Q: The target is a bacterial ribonuclease P protein component: MKGFRLEKRRILGGRNEFNEIFNHGRRVSSKHFLLLTQKAEESKFAFTVSRKIGGAVRRNFAKRRLREILRLNQERLPEKIHIILQAKPGFERTNFELLSEEFVVLLKKIKPIN

The starting binder is an antibody Fv: VH: QVQLQESGPGLVKPSETLSLTCTVSGGSISDSVYSWGWIRQPPGKGLEWIGSITSSGRTNYNPSLKSRVTISVDTSKNQFSLKMNSMTAADTAVYYCARGTYDVPPDGSGAFAPLLDYWGQGTLVTVSS VL: QSALTQPPSVSGAPGQRVAISCTGSSANDWDDYAVHWYQQLPRTAPKLLIYGDNKRASGVPDRFSGSQSGTSASLVITGLQPEDEADYFCQSDEDSGTYPVFGTGTKVTVL

Structure prediction before any mutation:
Amino acid sequence: MKGFRLEKRRILGGRNEFNEIFNHGRRVSSKHFLLLTQKAEESKFAFTVSRKIGGAVRRNFAKRRLREILRLNQERLPEKIHIILQAKPGFERTNFELLSEEFVVLLKKIKPIN
Amino acid sequence: QVQLQESGPGLVKPSETLSLTCTVSGGSISDSVYSWGWIRQPPGKGLEWIGSITSSGRTNYNPSLKSRVTISVDTSKNQFSLKMNSMTAADTAVYYCARGTYDVPPDGSGAFAPLLDYWGQGTLVTVSS
Amino acid sequence: QSALTQPPSVSGAPGQRVAISCTGSSANDWDDYAVHWYQQLPRTAPKLLIYGDNKRASGVPDRFSGSQSGTSASLVITGLQPEDEADYFCQSDEDSGTYPVFGTGTKVTVL
Repeated sequence: MKGFRLEKRRILGGRNEFNEIFNHGRRVSSKHFLLLTQKAEESKFAFTVSRKIGGAVRRNFAKRRLREILRLNQERLPEKIHIILQAKPGFERTNFELLSEEFVVLLKKIKPIN
Repeated sequence: QVQLQESGPGLVKPSETLSLTCTVSGGSISDSVYSWGWIRQPPGKGLEWIGSITSSGRTNYNPSLKSRVTISVDTSKNQFSLKMNSMTAADTAVYYCARGTYDVPPDGSGAFAPLLDYWGQGTLVTVSS
Repeated sequence: QSALTQPPSVSGAPGQRVAISCTGSSANDWDDYAVHWYQQLPRTAPKLLIYGDNKRASGVPDRFSGSQSGTSASLVITGLQPEDEADYFCQSDEDSGTYPVFGTGTKVTVL
């Protein structure tokens, strides 16, 4: 477990970091994911959930699944990158294995050079 | 307080290029939290987003206008500009510049639609022979 | 690119309640993004009124409120005042939050 856990210092925070990525980052999407990326000096991540996924329990569940999916695929990520990963509506009702496969396909849309 | 002011010619001939500039005061166009947009409104009609630019030069354009629109930024003058080619009478409108941002909490659980919190007063552009 | 649908006009007497609907794509019950509202007084630029569905911009009176349910959003004005006579536009986004998309606009008339 320890080698796959996301360190707290690798978590994006603050309105300014989010707006930077929303304004300047690249967007790619699939049925259940929105992925925003921006070249950076270090790797940092944020996990968001569509407000249309109702209820705090469902949103927290979706966030945990997002973190797990990213954690299992850390080796497929570009280095020195800021990433916002959002769960879109329907994510909370979709099988984890299917979401994981969808995410791997989504990552192929990210250009190797940031 | 941030203020935006449009400038440019009020009359453009058909087939010519519209060129407008928005001057930002009371704040910096280089602040990465914001984007800088152009919106138009034909007389008596609704609002149409044209496009936006960030201080790094990244643009987003309305797909229906993209082929004839160029937005640029000059951070040293605290200005951004609109060029729209091949103007026709249908392009007669009040043109606004505006500042955009996202209301996004740190945990990302909020809304992601961009909002336009400050607008210029607008400038009427008439396309007439 | 689709516009958000609003009624062309609503009216009410001073002190009454009016509501303005804003409806997104009819093909989808799920909307990923919030709705913002702008007030445009006669011969002036639009001004941000409500953002994030229900948050009032600075200086906006409590009689203005916003909400979202299902495929639609609503702006409600209670205690209608003569100065509320204006055009009102909802705004959301297209292309996953990339750019704003405006509603068709609603003229509020105070009788």

How does it sit on the target?

A: No design here has been made or tested, so the structures and binding effects are all predictions. HC and LC mark the binder's heavy and light chains, each numbered sequentially; residues without either label are the target's.

The HC loops lie along the target helix from Arg15 to His24, with HC Phe112 reaching Phe22, Thr48 and Gln86. The LC meets the basic loop residues Arg51 and Lys52, as well as strand residues Arg27 and Leu34. This design is the first parent, and each variant is compared with the parent of the moment.

Q: What does HC serine 32 to threonine do?

A: The serine hydrogen-bonds to Glu20 and, through its backbone, to Asn23. Computed binding is unchanged, so the parent stays. Threonine only grazes Asn19 and Glu20, which suggests those bonds contribute little.

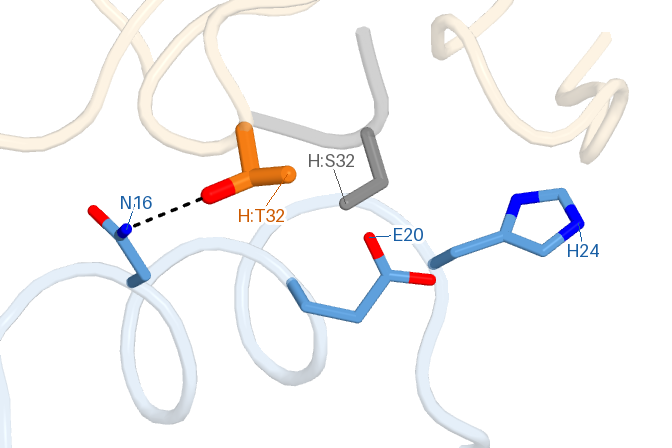
HC serine 32 to threonine near target Asn16, Glu20 and His24, with the old side chain gray, the new one orange and target residues blue. Throughout, dashed lines are the polar contacts of just the one model drawn; some don't hold up in repeat predictions, and the text doesn't count them.

Q: And HC glycine 108 to methionine with LC aspartate 53 to tyrosine?

A: The glycine brushes Phe18 and Thr48; the aspartate forms a salt bridge with Arg51. The pair is predicted to be harmless but no help, and is dropped. The pose shifts, methionine nestles against Leu12, Phe18 and Ala46, and tyrosine finds no lasting partner. New packing and a salt bridge from LC Asp31 to Arg59 may offset the lost bridge.

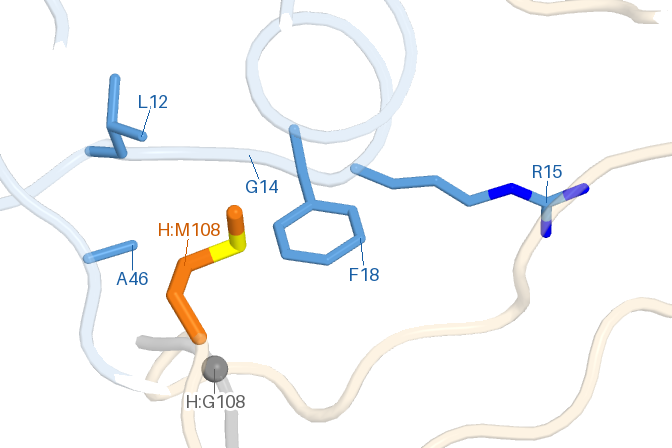
HC glycine 108 to methionine near target Leu12, Phe18 and Ala46, with the old binder overlaid on the new pose.

Q: What about HC aspartate 107 to asparagine and LC threonine 98 to glutamate?

A: Both old residues make only glancing contact, the aspartate with Phe47, Thr48 and Lys63, the threonine with Arg27. The variant ranks level with the parent, which remains. Glutamate gains a salt bridge to Arg27 and asparagine skims Ile11, but the pose moves and LC Ser96 leaves Leu34, perhaps cancelling the gain.

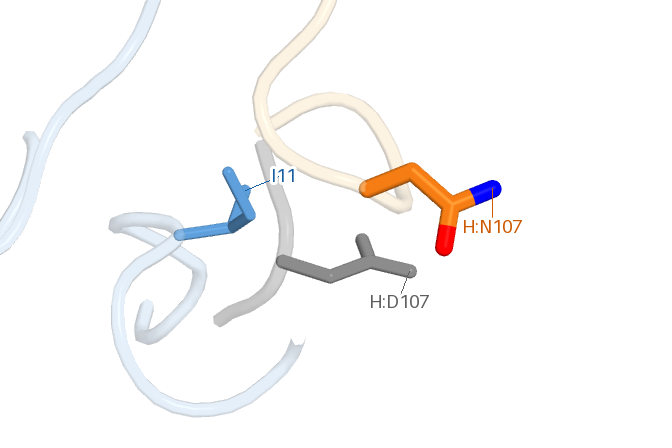
HC aspartate 107 to asparagine near target Ile11, with the old binder overlaid on the new pose.

Q: How does HC tyrosine 102 to histidine fare with LC aspartate 95 to alanine?

A: The tyrosine rests on Phe22, hydrogen-bonds to Arg27 and bonds to Asn19 through its backbone. The aspartate lies at the fringe of Arg27. Predicted affinity is lower, and the variant is discarded. No reliable pose emerges, so contacts cannot explain the drop, though the better-connected tyrosine is the likelier loss.

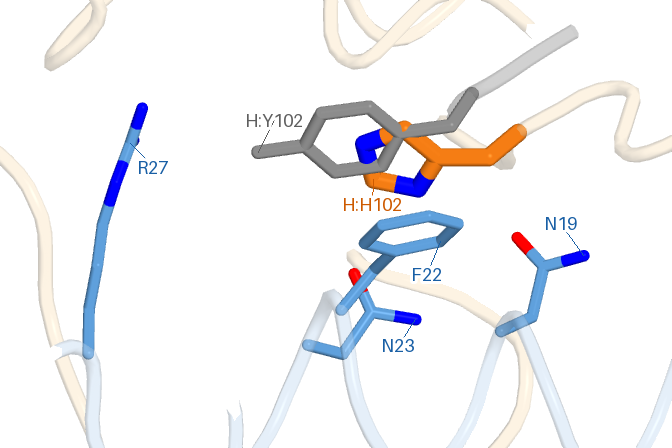
HC tyrosine 102 to histidine with target Asn19, Phe22, Asn23 and Arg27.

Q: What of LC serine 96 to asparagine and LC glycine 97 to glutamine?

A: The serine touches Leu34, and the glycine's backbone bonds to Arg27. Computed binding holds steady, and neither mutation is kept. Asparagine trades Leu34 for a hydrogen bond to Ser29, apparently an even exchange, while glutamine preserves the backbone bond.

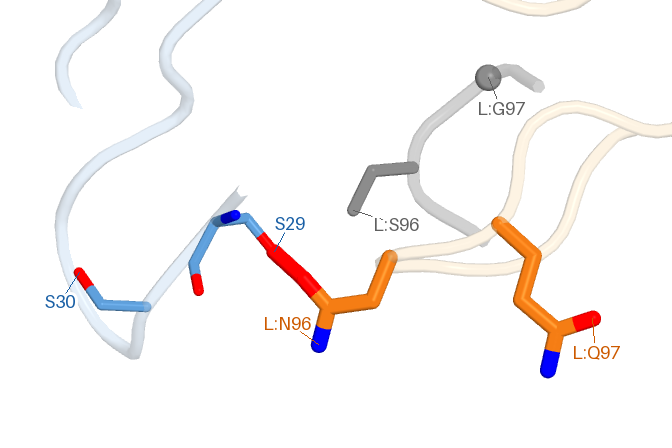
LC serine 96 to asparagine and glycine 97 to glutamine near target Ser29 and Ser30, with the old binder overlaid on the new pose.

Q: Take HC threonine 54 to valine with HC phenylalanine 112 to tryptophan.

A: The threonine sits against Asn23 and His24, hydrogen-bonding to the latter. The phenylalanine contacts Phe22, Thr48 and Gln86. Together the mutations are predicted to strengthen binding, and both enter the parent. Valine keeps the packing without the bond. Tryptophan extends to Leu34, Leu36 and Ile84, while HC Pro106 gains a backbone bond with Gly14 and LC Asp32 settles against Ser50. Fuller coverage of a hydrophobic patch is a plausible cause, but neither mutation is isolated.

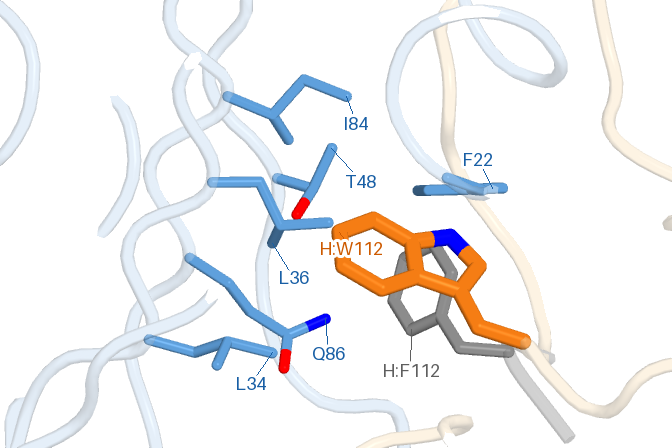
HC phenylalanine 112 to tryptophan among target Phe22, Leu34, Leu36, Thr48, Ile84 and Gln86.

Q: What happens with HC valine 104 to alanine and LC aspartate 32 to glutamate?

A: The valine lies on Phe18 and Phe22. The aspartate now hydrogen-bonds to Ser50 and the backbone of Arg51. Computed binding goes down, so the parent stands. Alanine reaches only Phe18, and the longer glutamate abandons its bonds for contact with Lys88 and Pro89. Either loss could be responsible.

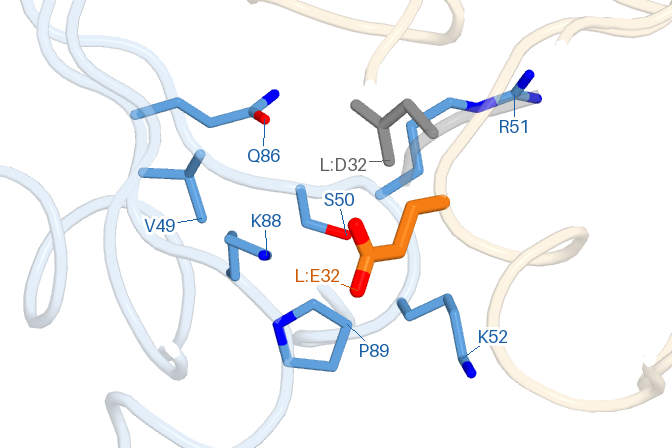
LC aspartate 32 to glutamate with target Ser50, Arg51, Lys52, Lys88 and Pro89.

Q: And HC tyrosine 34 to tryptophan?

A: The tyrosine just skims Asn23. Predicted affinity is about the same, and tyrosine stays. Tryptophan only brushes Arg15 and Asn23, so the larger ring seems to find little to grip.

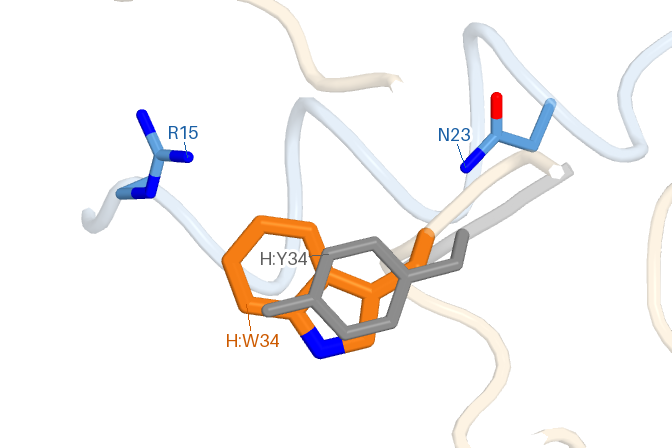
HC tyrosine 34 to tryptophan near target Arg15 and Asn23.

Q: What about HC tyrosine 102 to isoleucine with LC tyrosine 33 to phenylalanine?

A: HC Tyr102 engages Asn19, Phe22 and Arg27; LC Tyr33 leans on Lys52 and makes a backbone bond to Arg51. This variant ranks lower and is set aside. Isoleucine keeps Asn19 and Phe22 and adds a backbone bond to Arg15, but loses Arg27. Phenylalanine has no stable contact, and HC Val104 slips off Phe22. Both sites may contribute.

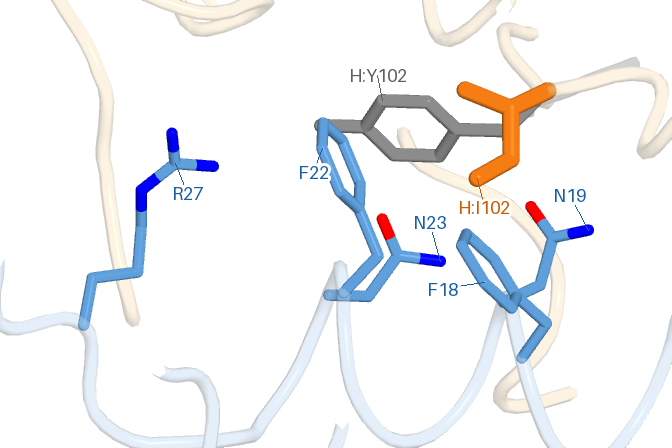
HC tyrosine 102 to isoleucine with target Phe18, Asn19, Phe22 and Arg27.

Q: What does LC aspartate 32 to arginine do alone?

A: The aspartate holds Ser50 and Arg51. The mutation is predicted to be harmful and is not kept. Arginine merely grazes Lys52, and HC Trp112 loses Leu34 and Leu36. A long, positive side chain probably suits this basic loop poorly, and glutamate's lost bonds suggest that length matters as well as charge.

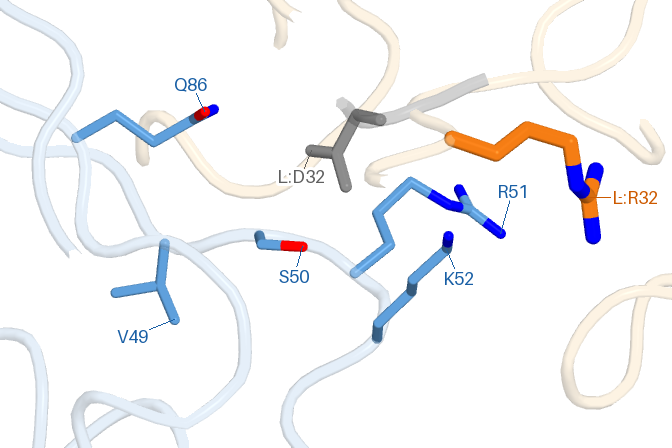
LC aspartate 32 to arginine with target Ser50, Arg51 and Lys52.

Q: How about HC arginine 58 to tyrosine and HC glycine 110 to tyrosine?

A: The arginine hydrogen-bonds to the backbone of Phe22, Asn23 and Gly25, at the helix's end; the glycine is loosely near Arg51. Computed binding goes down sharply, and both are rejected. There is no trustworthy pose to interpret. Tyrosine may fail to replace arginine's bonds to the backbone carbonyls, or may crowd the loop where glycine was.

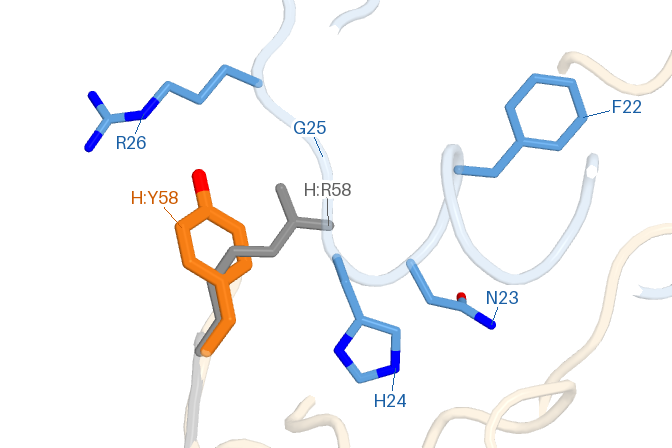
HC arginine 58 to tyrosine near target Phe22, Asn23 and Gly25, with the variant overlaid on the earlier pose.

Q: And LC serine 96 to glutamate?

A: The serine contacts Leu34 and bonds to Arg27 through its backbone. Predicted affinity is higher, and this becomes the parent. Glutamate keeps both interactions, adding a hydrogen bond to Ser29 and a salt bridge with Lys88. Asparagine also reached Ser29, in a pair that gave no gain, so the likely advantage is pairing with Lys88 while still covering Leu34.

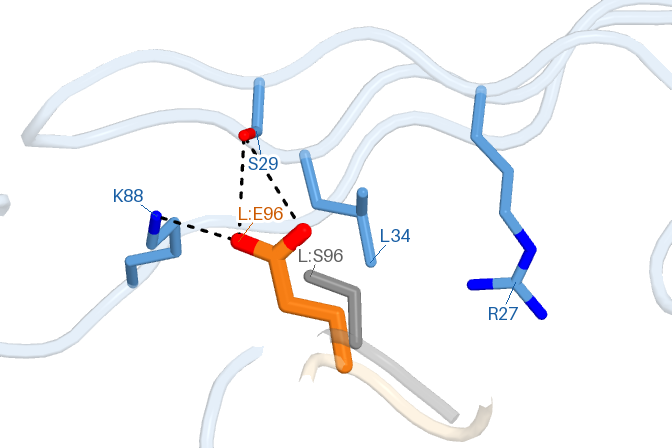
LC serine 96 to glutamate with target Arg27, Ser29, Leu34 and Lys88.

Q: What comes of HC tyrosine 102 to isoleucine with HC proline 105 to leucine?

A: In this parent the tyrosine contacts Asn19 and Phe22, and the proline brushes Phe18. The pair is predicted to weaken binding and is dropped. Isoleucine packs against Phe18 and Phe22, leucine makes no lasting contact, and HC Val104 again loses Phe22. The tyrosine may help position its loop, though removing proline could also loosen it.

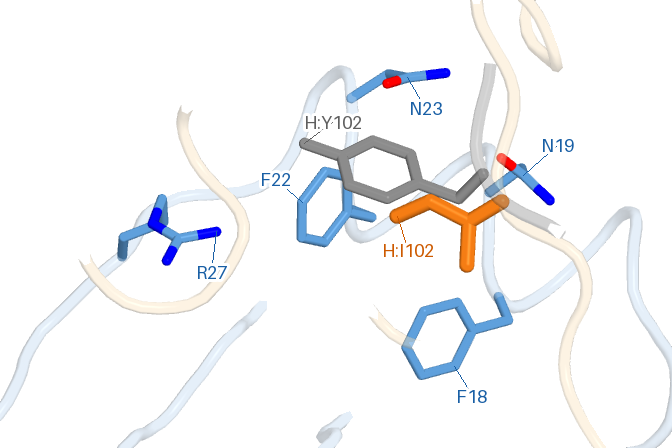
HC tyrosine 102 to isoleucine near target Phe18, Asn19 and Phe22.

Q: What about HC serine 56 to threonine with LC aspartate 32 to glutamate?

A: The serine hydrogen-bonds to His24; the aspartate bonds to Ser50 and the backbone of Arg51 and Lys52. The variant ranks lower, leaving the parent in place. Threonine keeps its bond and adds packing on His24, whereas glutamate touches Ser50 without any of those bonds. That points to glutamate being too long, although it never appears alone.

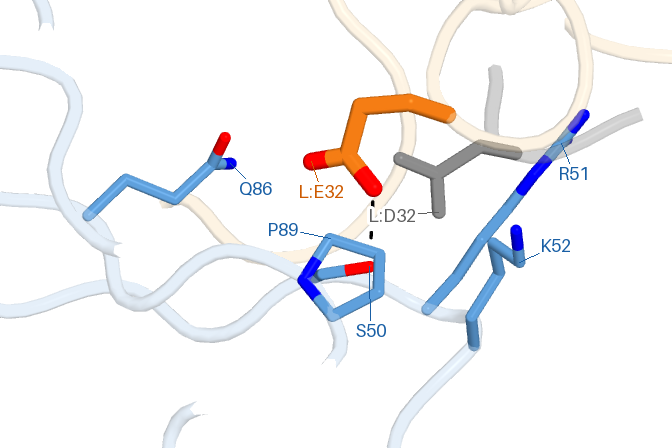
LC aspartate 32 to glutamate near target Ser50, Arg51 and Lys52.

Q: And HC valine 33 to threonine with LC aspartate 93 to serine?

A: The valine lies against Asn16 and Asn19, with a backbone bond to Asn23. The aspartate has no regular target contact. The combination is predicted to be helpful, and both are carried forward. Threonine makes the same contacts as valine and serine stays off the target, so the contacts do not explain the gain.

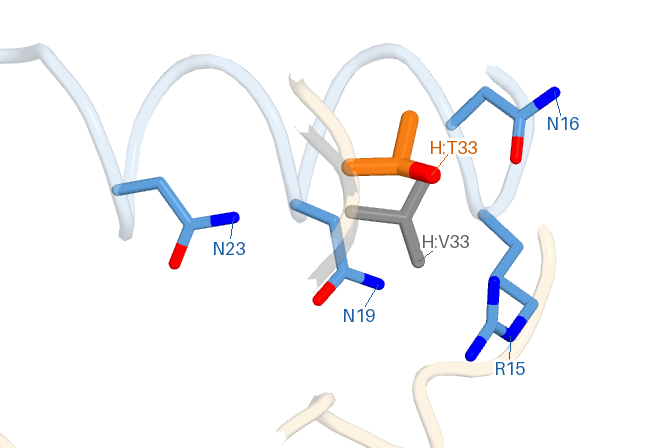
HC valine 33 to threonine with target Arg15, Asn16, Asn19 and Asn23.

Q: What of HC aspartate 31 to asparagine and LC aspartate 31 to alanine?

A: HC Asp31 has no steady partner, while LC Asp31 makes a salt bridge with Lys52 and a backbone bond to Arg51. Computed binding is essentially unchanged, and the parent stays. Asparagine remains unengaged and alanine only skims those residues, so this salt bridge appears dispensable.

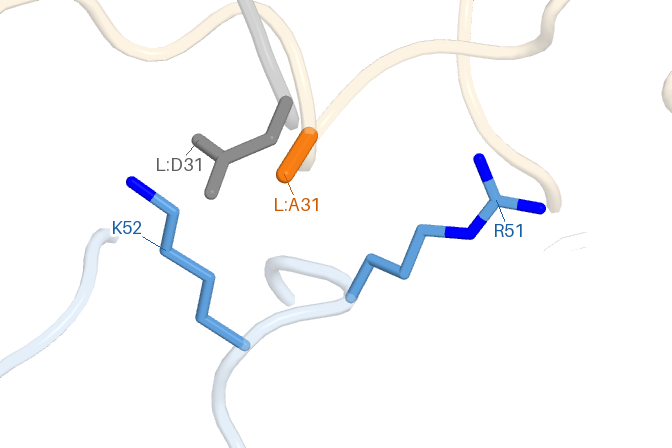
LC aspartate 31 to alanine near target Arg51 and Lys52.

Q: How does HC tyrosine 34 to phenylalanine fare with HC aspartate 107 to alanine?

A: The tyrosine lightly touches Arg15 and Asn23, the aspartate Phe18 and Thr48. The variant ranks alongside the parent and is not adopted. Both replacements remain peripheral. HC Val104 moves from Phe18 and Phe22 to Arg15, and HC Gly108 gains a backbone bond with Val49, changes that seem to balance.

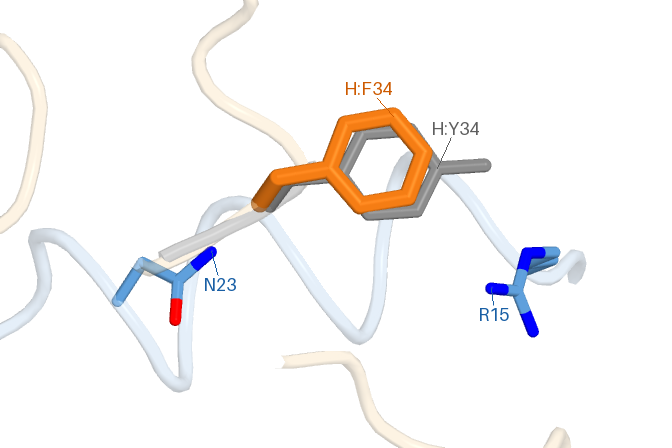
HC tyrosine 34 to phenylalanine near target Arg15 and Asn23.

Q: Which design is best overall?

A: The one carrying HC Thr33, Val54 and Trp112 with LC Ser93 and Glu96. It ranks far higher than the start, with a confidently predicted interface: VH: QVQLQESGPGLVKPSETLSLTCTVSGGSISDSTYSWGWIRQPPGKGLEWIGSIVSSGRTNYNPSLKSRVTISVDTSKNQFSLKMNSMTAADTAVYYCARGTYDVPPDGSGAWAPLLDYWGQGTLVTVSS VL: QSALTQPPSVSGAPGQRVAISCTGSSANDWDDYAVHWYQQLPRTAPKLLIYGDNKRASGVPDRFSGSQSGTSASLVITGLQPEDEADYFCQSSEDEGTYPVFGTGTKVTVL

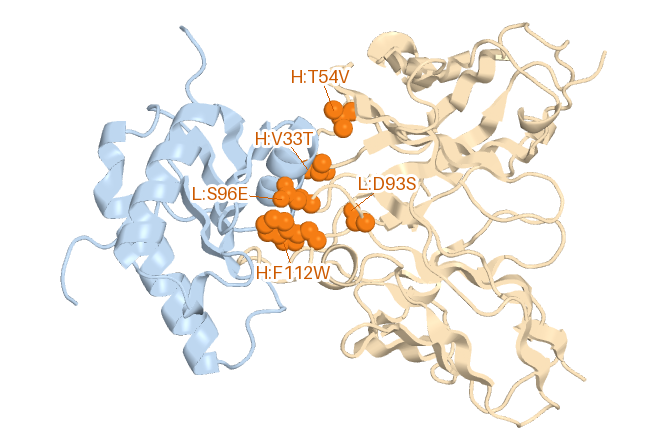
The final complex, with the target pale blue, the binder pale orange and side chains that differ from the start as orange spheres.

Q: What does this target want from a binder?

A: The predictions favor a large aromatic at HC 112 against Phe22, Thr48 and Ile84, with tyrosine at HC 102 and valine at HC 104 covering the helix around Phe18 and Phe22. They favor arginine at HC 58 bonding to the helix's end, and compact side chains, threonine at HC 33 and valine at HC 54, along its flank. All these preferences come from paired mutations, so individual credit is uncertain.

The clearest evidence is for well-placed acids: glutamate at LC 96 reaching Ser29 and Lys88, and the shorter aspartate at LC 32 beside Ser50. Not every salt bridge helps, and substitutions at peripheral HC 34 and HC 107 come with no predicted gain. The predictions argue against lengthening LC 32 or making it positive, replacing HC Tyr102, and putting tyrosines at HC 58 and HC 110 together.